The site on this YtkA-like domain-containing protein from Truepera radiovictrix posed a mixed chemical problem. Its strands exposed leucines and a tyrosine among several glutamates and an arginine, so a binder had to cover nonpolar surface while accommodating the charges beside it.

Target sequence: MLLLCAPLSACRPPEAASGAGSVQNPPGVRVSLELPNPPAVGPAEVLVYVLDGSEGVSEAQVTVTGNMTHAGMEPVIAEAQELEPGLYSVPDFDLNMAGDWLLTAEVTLPDGARASADRPISVPGG

Starting minibinder, 70 residues: QPPPDFSSPEALRALIQAFEAQVERTGSPEYEFFYKLVKKKEDSGPTEKEQRRYAIGYQALLAEQRAAAQ

The two are predicted to dock like this:
Amino acid sequence: MLLLCAPLSACRPPEAASGAGSVQNPPGVRVSLELPNPPAVGPAEVLVYVLDGSEGVSEAQVTVTGNMTHAGMEPVIAEAQELEPGLYSVPDFDLNMAGDWLLTAEVTLPDGARASADRPISVPGG
Amino acid sequence: QPPPDFSSPEALRALIQAFEAQVERTGSPEYEFFYKLVKKKEDSGPTEKEQRRYAIGYQALLAEQRAAAQ
Repeated sequence: MLLLCAPLSACRPPEAASGAGSVQNPPGVRVSLELPNPPAVGPAEVLVYVLDGSEGVSEAQVTVTGNMTHAGMEPVIAEAQELEPGLYSVPDFDLNMAGDWLLTAEVTLPDGARASADRPISVPGG
Repeated sequence: QPPPDFSSPEALRALIQAFEAQVERTGSPEYEFFYKLVKKKEDSGPTEKEQRRYAIGYQALLAEQRAAAQ
């Protein structure tokens, strides 16, 4: 006679958080995408702040994707490097064309949760 | 809004005091993050690149706080 009553674990991992833009971050987690210099065609520094409450998040995986509104254009994609806890940078993100861009930071936190932020920018002709 | 002034030890101390006051006034975790970030650089002073990065992050925070208060 086998009498094994294991309690059911109701713990469910969150589903992959894609498709709804940046509004579905885990509670307390904020992502901010900033450009310290005005955008121009060519290499640009892109900063990504990743906060959990008042703490900067270390060891996150941060990818920045730049998309333009033109059909058939390939996105520009780069991985950001951690400079300090909560501060990530792509020092030379390739804004290879003038126009309207949507920059997206996709963050995988150390526990596997996902967060994101969008930043529309205009890159002047030059 | 002019950018935060990191250019001298006196200006840096004043900025740290301003962040501390904002944390006490608002309880904002974002202000507390920037307080801690800048406080870590109090003795060495932030490099010119660090100054620009912190300034843009802080100005973005101010813009968000003003929008939330509307």

All structures, and all verdicts on whether a mutation strengthened, weakened or maintained binding, were computed rather than measured.

## Design 1: E30K/R52Q/Y54M

In the starting binder, Glu30 paired with target Arg30 and touched Leu51, Arg52 hydrogen-bonded to target Asn37 and the Pro36 backbone, and Tyr54 hydrogen-bonded to target Glu84. Against this parent sequence, E30K/R52Q/Y54M lost heavily on predicted affinity. No reliable pose emerged. Placing lysine beside arginine and removing polar contacts were plausible causes, but could not be separated.

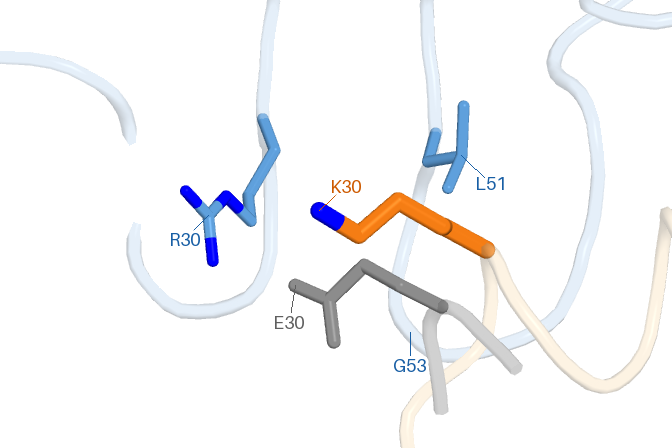
E30K is overlaid on the earlier pose, with the old side chain gray, the new one orange, and target Arg30, Leu51 and Gly53 blue. These views use one predicted model apiece and draw its polar contacts as dashes; a bond that most other predictions lack is treated as absent in the text.

## Design 2: E32Q/F33H/I56R

Binder Glu32 touched target Ser54, Phe33 covered target Tyr49, Leu51, Ser54 and Gly56, and Ile56 met target Glu34 and Pro36. Compared with the parent sequence, E32Q/F33H/I56R was predicted to bind far more weakly. It could not be placed with confidence, perhaps because two nonpolar contact residues had become polar together.

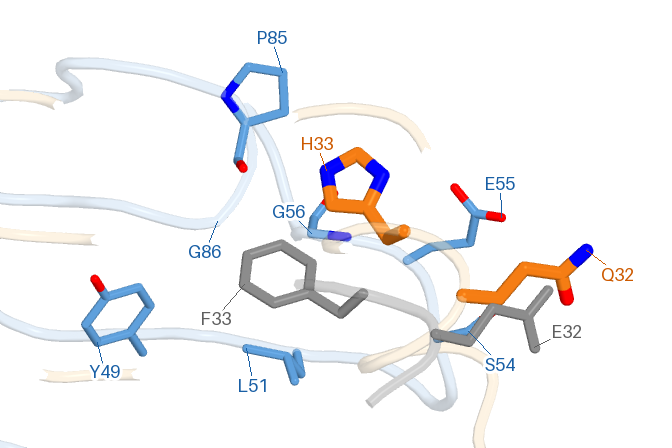
F33H and E32Q are overlaid on the earlier pose near target Tyr49, Leu51 and Ser54.

## Design 3: F33Y/F34R/K49Q

Binder Phe33 and Phe34 both rested against target Tyr49, while Lys49 had no lasting target contact. Engineered into the parent sequence, F33Y/F34R/K49Q greatly tightened modelled binding, and all three mutations were carried forward.

Tyr33 kept the ring against target Tyr49 and Leu51 and added hydrogen bonds to the backbone of Pro85 and Leu87. Arg34 still touched target Tyr49 but also formed a salt bridge with Glu34. Elsewhere, binder Lys40 paired with target Glu84, which lost both its hydrogen bond to binder Tyr54 and its closeness to binder Glu50. Adding polar partners while retaining packing probably helped, although no mutation was tested alone.

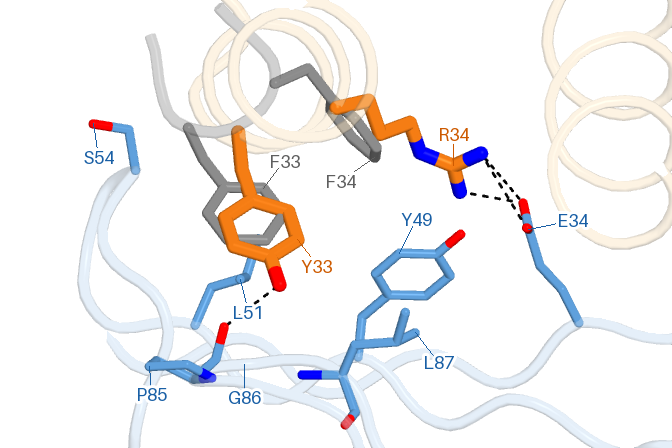
F33Y and F34R appear with target Glu34, Tyr49, Pro85 and Leu87.

## Design 4: E50Q

Glu50, in the binder's third helix, made no persistent contact with the target. The E50Q variant was predicted to bind less tightly than the parent sequence. Gln50 made no contact either, so the interface did not explain the loss.

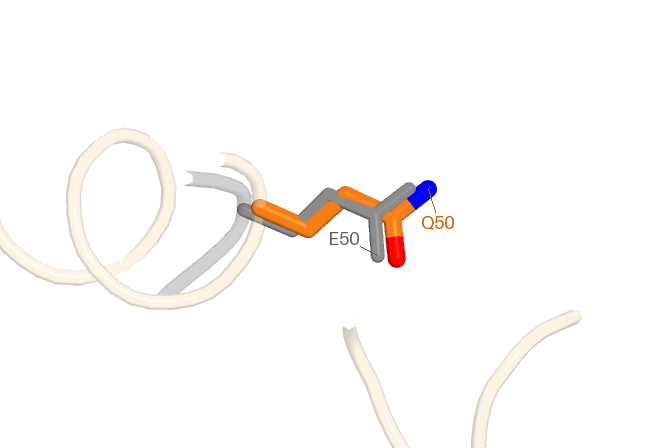
E50Q is shown with no target residue close enough to draw.

## Design 5: I56M

Ile56, on the same binder helix, lay against target Glu34, Leu35 and Pro36. When I56M was assessed, it outperformed the parent sequence in the predictions and was retained. Met56 kept those neighbors and reached target Leu47, and the backbone of binder Gly57 gained a hydrogen bond to target Glu34. The longer, unbranched side chain probably fitted this surface better, outweighing lost contacts from binder Tyr33 and Gln59 to target Pro85 and Asn37, respectively.

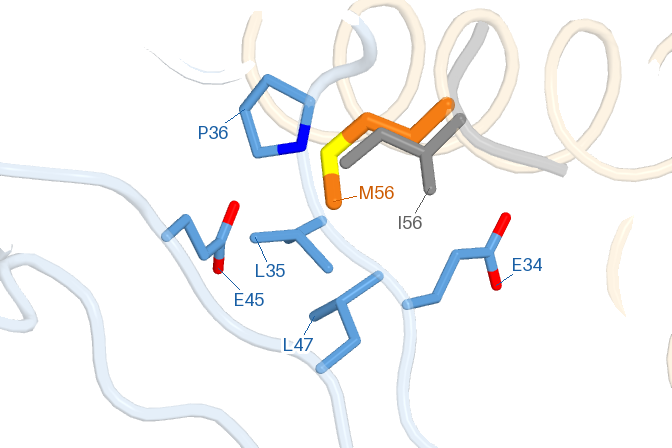
I56M appears with target Glu34, Leu35, Pro36 and Leu47.

## Design 6: L37E

Leu37, in the binder's second helix, sat against target Glu84 and Leu87. Of the parent sequence and L37E, the better predicted binder was the parent, by far. Glu37 gave up that packing and put a negative charge near target Glu84, whose salt bridge with binder Lys40 disappeared. Repulsion probably compounded the loss of nonpolar contact.

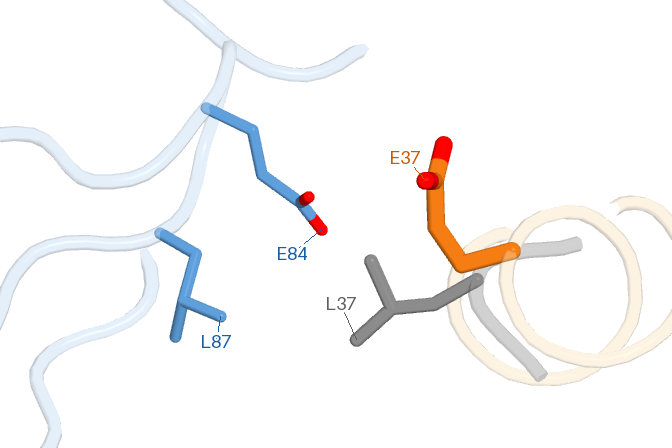
L37E is shown beside target Glu84 and Leu87.

## Design 7: R53I

Binder Arg53 extended from the third helix over target Leu47 and Leu83 and paired with Glu45. Against the parent sequence, R53I lost by a wide margin on computed affinity. Ile53 touched only target Leu47. Binder Gln49 and Arg52 took up interactions with target Glu45, but apparently could not replace a long side chain combining broad packing with a polar tip.

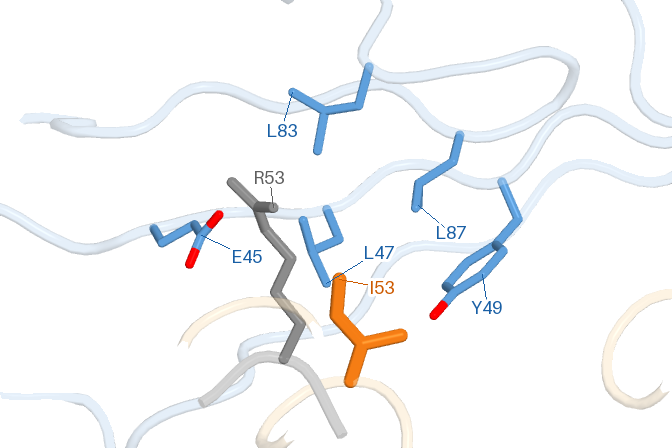
R53I appears with target Glu45, Leu47 and Leu83.

## Design 8: K41L

Lys41, in the binder's second helix, had no regular partner on the target. Relative to the parent sequence, modelled binding of K41L was much weaker. Leu41 also lacked a partner, while binder Pro29 lost contact with target Arg30 and binder Gly57 lost its hydrogen bond. These indirect changes did not readily explain so large an effect.

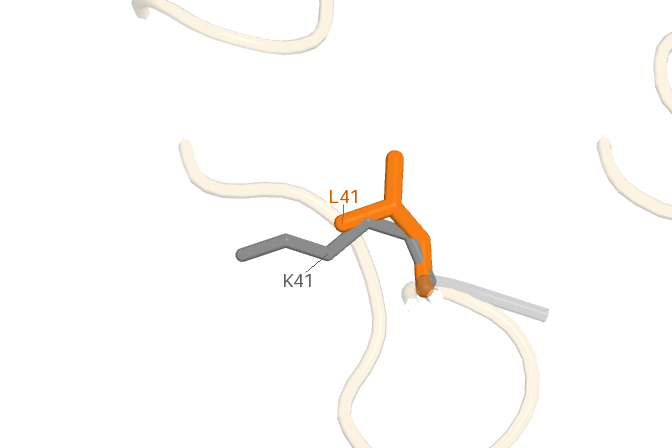
K41L is shown without any target residue in drawing range.

## Design 9: E32L

Binder Glu32 leaned on Ser54 in a target loop. Introduced into the parent sequence, E32L roughly preserved predicted binding and was not retained. Leu32 touched the same serine, suggesting that this contact did not depend on charge.

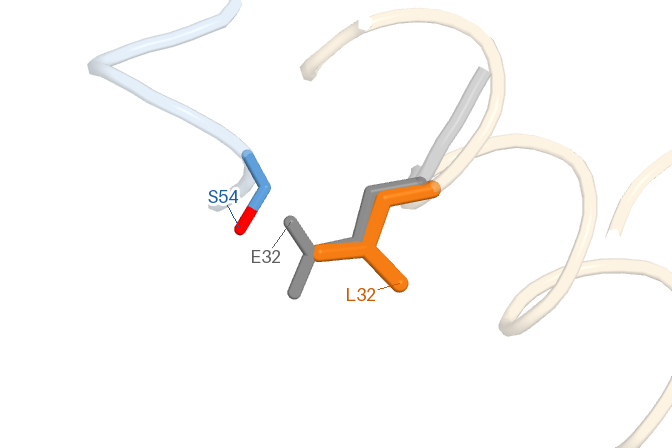
E32L is shown beside target Ser54.

## Design 10: P4S/E32L/R53Y

Pro4 lay in a binder loop without lasting target contact, Glu32 touched target Ser54, and Arg53 engaged target Glu45, Leu47 and Leu83. The P4S/E32L/R53Y variant was expected to bind far less tightly than the parent sequence. Tyr53 met target Leu47 and Leu87 but had neither the salt bridge nor the Leu83 contact, and binder Met56 came off target Leu47. Because E32L alone had been neutral and Ser4 made no contact, R53Y was the likeliest cause, though it was not isolated.

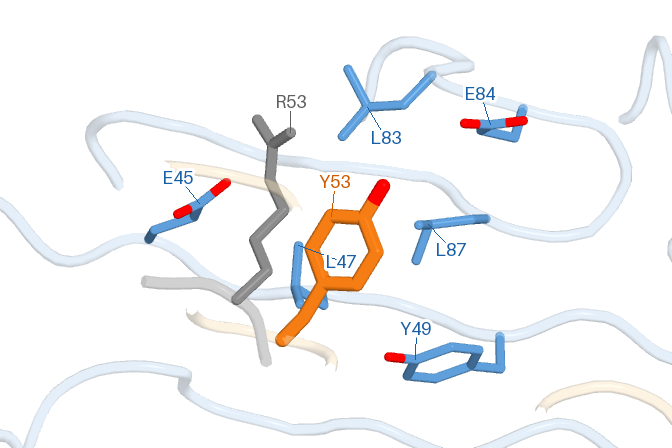
R53Y appears with target Glu45, Leu47, Leu83 and Leu87.

## Design 11: L61A

Leu61, in the binder's third helix, did not consistently touch the target. On computational assessment, L61A greatly underperformed the parent sequence. Ala61 made no contact either, yet binder Pro29, Met56 and Gly57 each lost an interaction, while Lys41 gained a salt bridge to target Glu84. The leucine may have supported the arrangement of the helices, something the contacts alone could not establish.

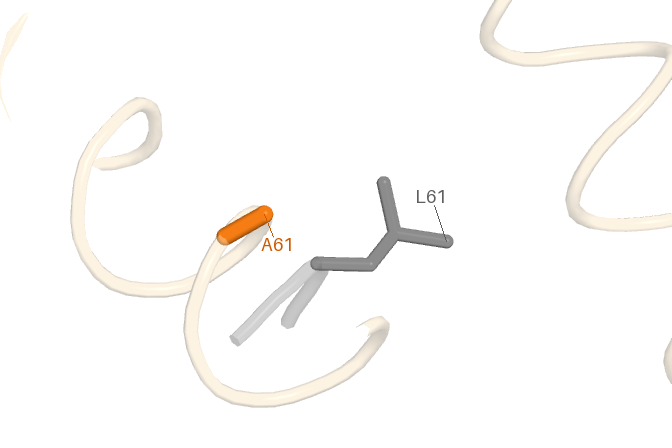
L61A is shown with the old binder overlaid on the new pose and no target residue near enough to draw.

## Design 12: R53Y/A60Q/E64D

Binder Arg53 paired with target Glu45, Ala60 only grazed target Glu34, and Glu64 by now had no stable partner. Between the parent sequence and R53Y/A60Q/E64D, neither was clearly the better predicted binder, so the parent was kept.

This time Tyr53 covered target Leu47, Leu83 and Leu87 and hydrogen-bonded to Glu84. Gln60 touched target Glu34 and hydrogen-bonded to Arg119, Asp64 stayed unpaired, and binder Arg52 bridged to target Glu45. These contacts may together have compensated for the missing arginine, suggesting that tolerance of tyrosine depended on the accompanying mutations.

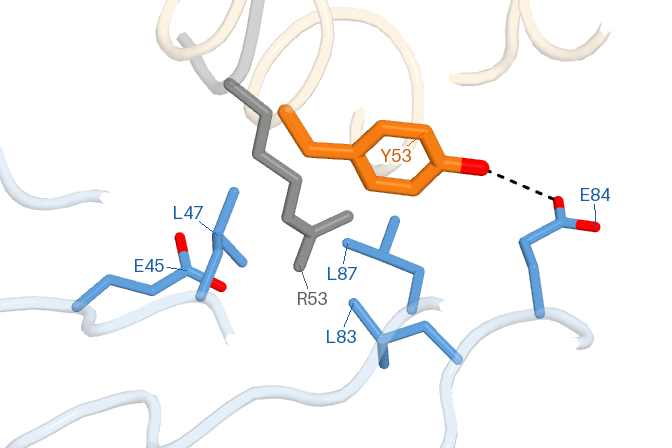
R53Y is shown among target Leu47, Leu83, Glu84 and Leu87.

## Design 13: A60I

The methyl group of binder Ala60 made only marginal contact with target Glu34. Against the parent sequence, A60I lost on predicted affinity. Ile60 rested more fully on that glutamate, while binder Pro29 lost contact with target Arg30. Nonpolar bulk may have been a poor neighbor for a carboxylate, offering it no hydrogen bond.

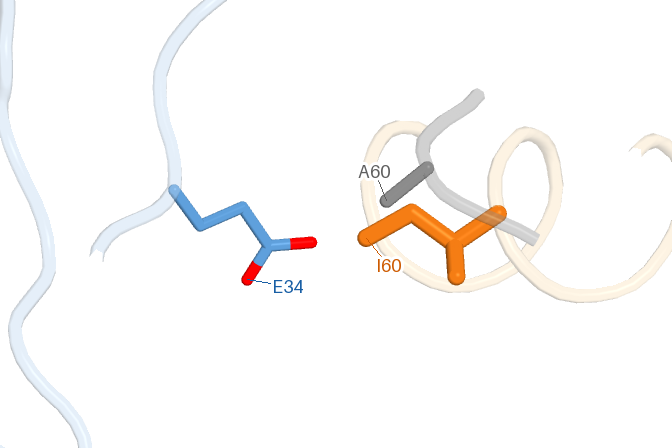
A60I is shown beside target Glu34.

## Design 14: E30P/R34E/R53S

Binder Glu30, Arg34 and Arg53 formed salt bridges with target Arg30, Glu34 and Glu45, respectively. Compared with the parent sequence, E30P/R34E/R53S was far weaker in computed binding. No dependable complex was obtained. Each mutation removed a complementary charge, and proline may also have disturbed the second helix.

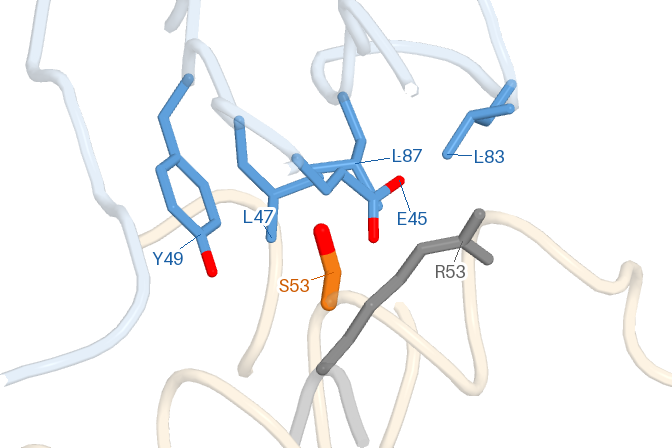
R53S is overlaid on the earlier pose near target Glu45, Leu47 and Leu83.

## Design 15: E30P/E32D/Y33N

Binder Glu30 paired with target Arg30, Glu32 touched target Ser54, and Tyr33 covered target Tyr49 and Leu51 while bonding to the Pro85 backbone. Built into the parent sequence, E30P/E32D/Y33N sharply loosened modelled binding. The pose remained uncertain. Asparagine was probably too small to replace the aromatic ring, but its effect could not be separated from the others.

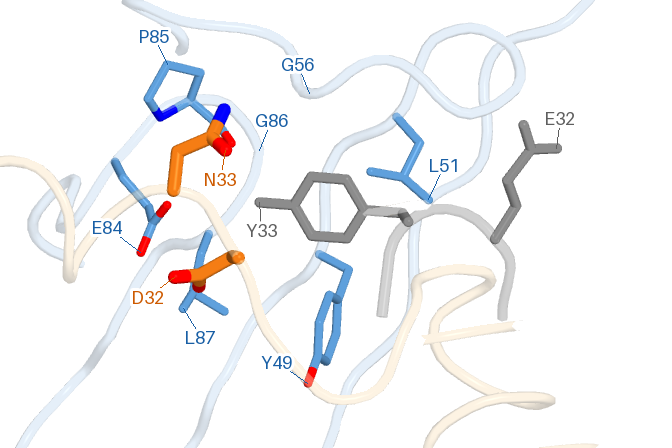
Y33N and E32D are overlaid on the earlier pose near target Tyr49, Leu51 and Pro85.

## Design 16: E30R/K36G/R53Q

Binder Glu30 and Arg53 paired with target Arg30 and Glu45, and Lys36 hydrogen-bonded to the backbone of target Ser54. The E30R/K36G/R53Q variant was predicted to bind much less tightly than the parent sequence. Without a trustworthy pose, the causes stayed conjectural: arginine facing arginine, lost salt bridges, or a helix loosened by glycine.

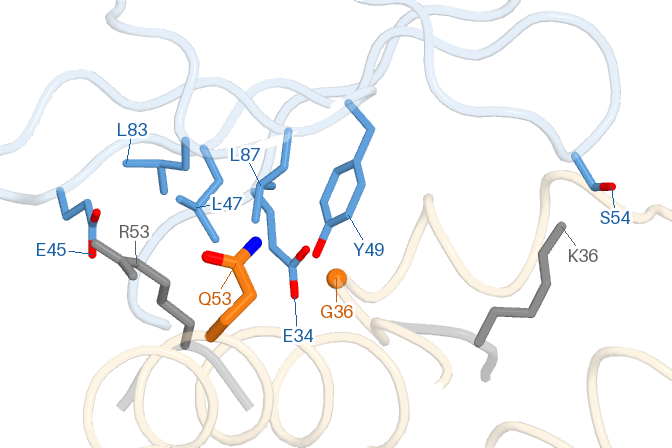
R53Q and K36G are overlaid on the earlier pose near target Glu45, Leu47 and Ser54.

## Design 17: L37N

Binder Leu37 still covered target Glu84 and Leu87. Of the parent sequence and L37N, the parent was by far the better binder in the predictions. Asn37 hydrogen-bonded to target Glu84, but the packing and the salt bridge from binder Lys40 were lost. Since glutamate had fared similarly here, the position apparently needed nonpolar contact, and avoiding negative charge was not enough.

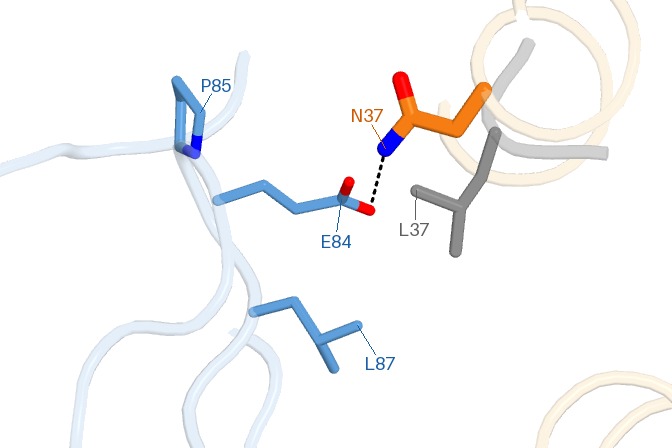
L37N appears with target Glu84, Pro85 and Leu87.

## What the predictions favored

The best design overall was Design 5, which carried F33Y/F34R/K49Q/I56M and had far stronger predicted binding than the start.

Final sequence: QPPPDFSSPEALRALIQAFEAQVERTGSPEYEYRYKLVKKKEDSGPTEQEQRRYAMGYQALLAEQRAAAQ

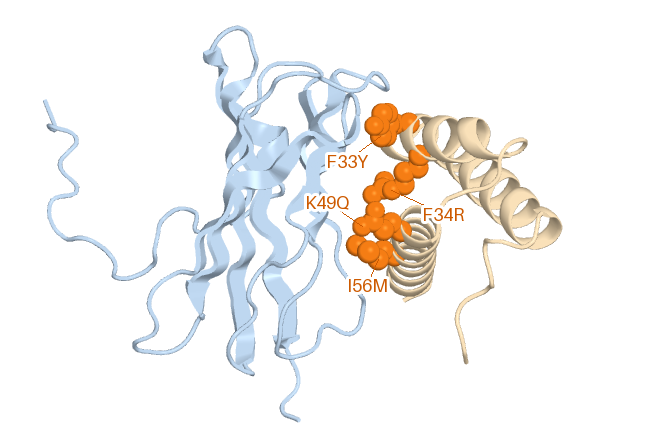
The whole final complex is shown with the target pale blue, the binder pale orange, and the side chains of F33Y/F34R/K49Q/I56M as orange spheres.

On the binder's second helix, the predictions favored tyrosine at 33, covering target Tyr49 and Leu51 while bonding to loop backbone, together with arginine at 34 opposite target Glu34. Position 37 favored nonpolar leucine against target Glu84 and Leu87. Binder Glu30 and Lys40 complemented target Arg30 and Glu84, although neither was mutated alone, and position 32 accepted either glutamate or leucine.

On the third helix, they favored a long, flexible nonpolar residue at 56, where methionine reached target Leu47. Position 53 called for a large side chain spanning target Leu47 and Leu83 and bonding to a nearby glutamate: arginine, or tyrosine in one combination only.

The predictions argued against polar residues at 37, isoleucine at 53 or 60, and combinations that removed complementary charges or the large ring at 33. They also favored keeping binder Lys41, Glu50 and Leu61, where substitution was costly even without a lasting target contact.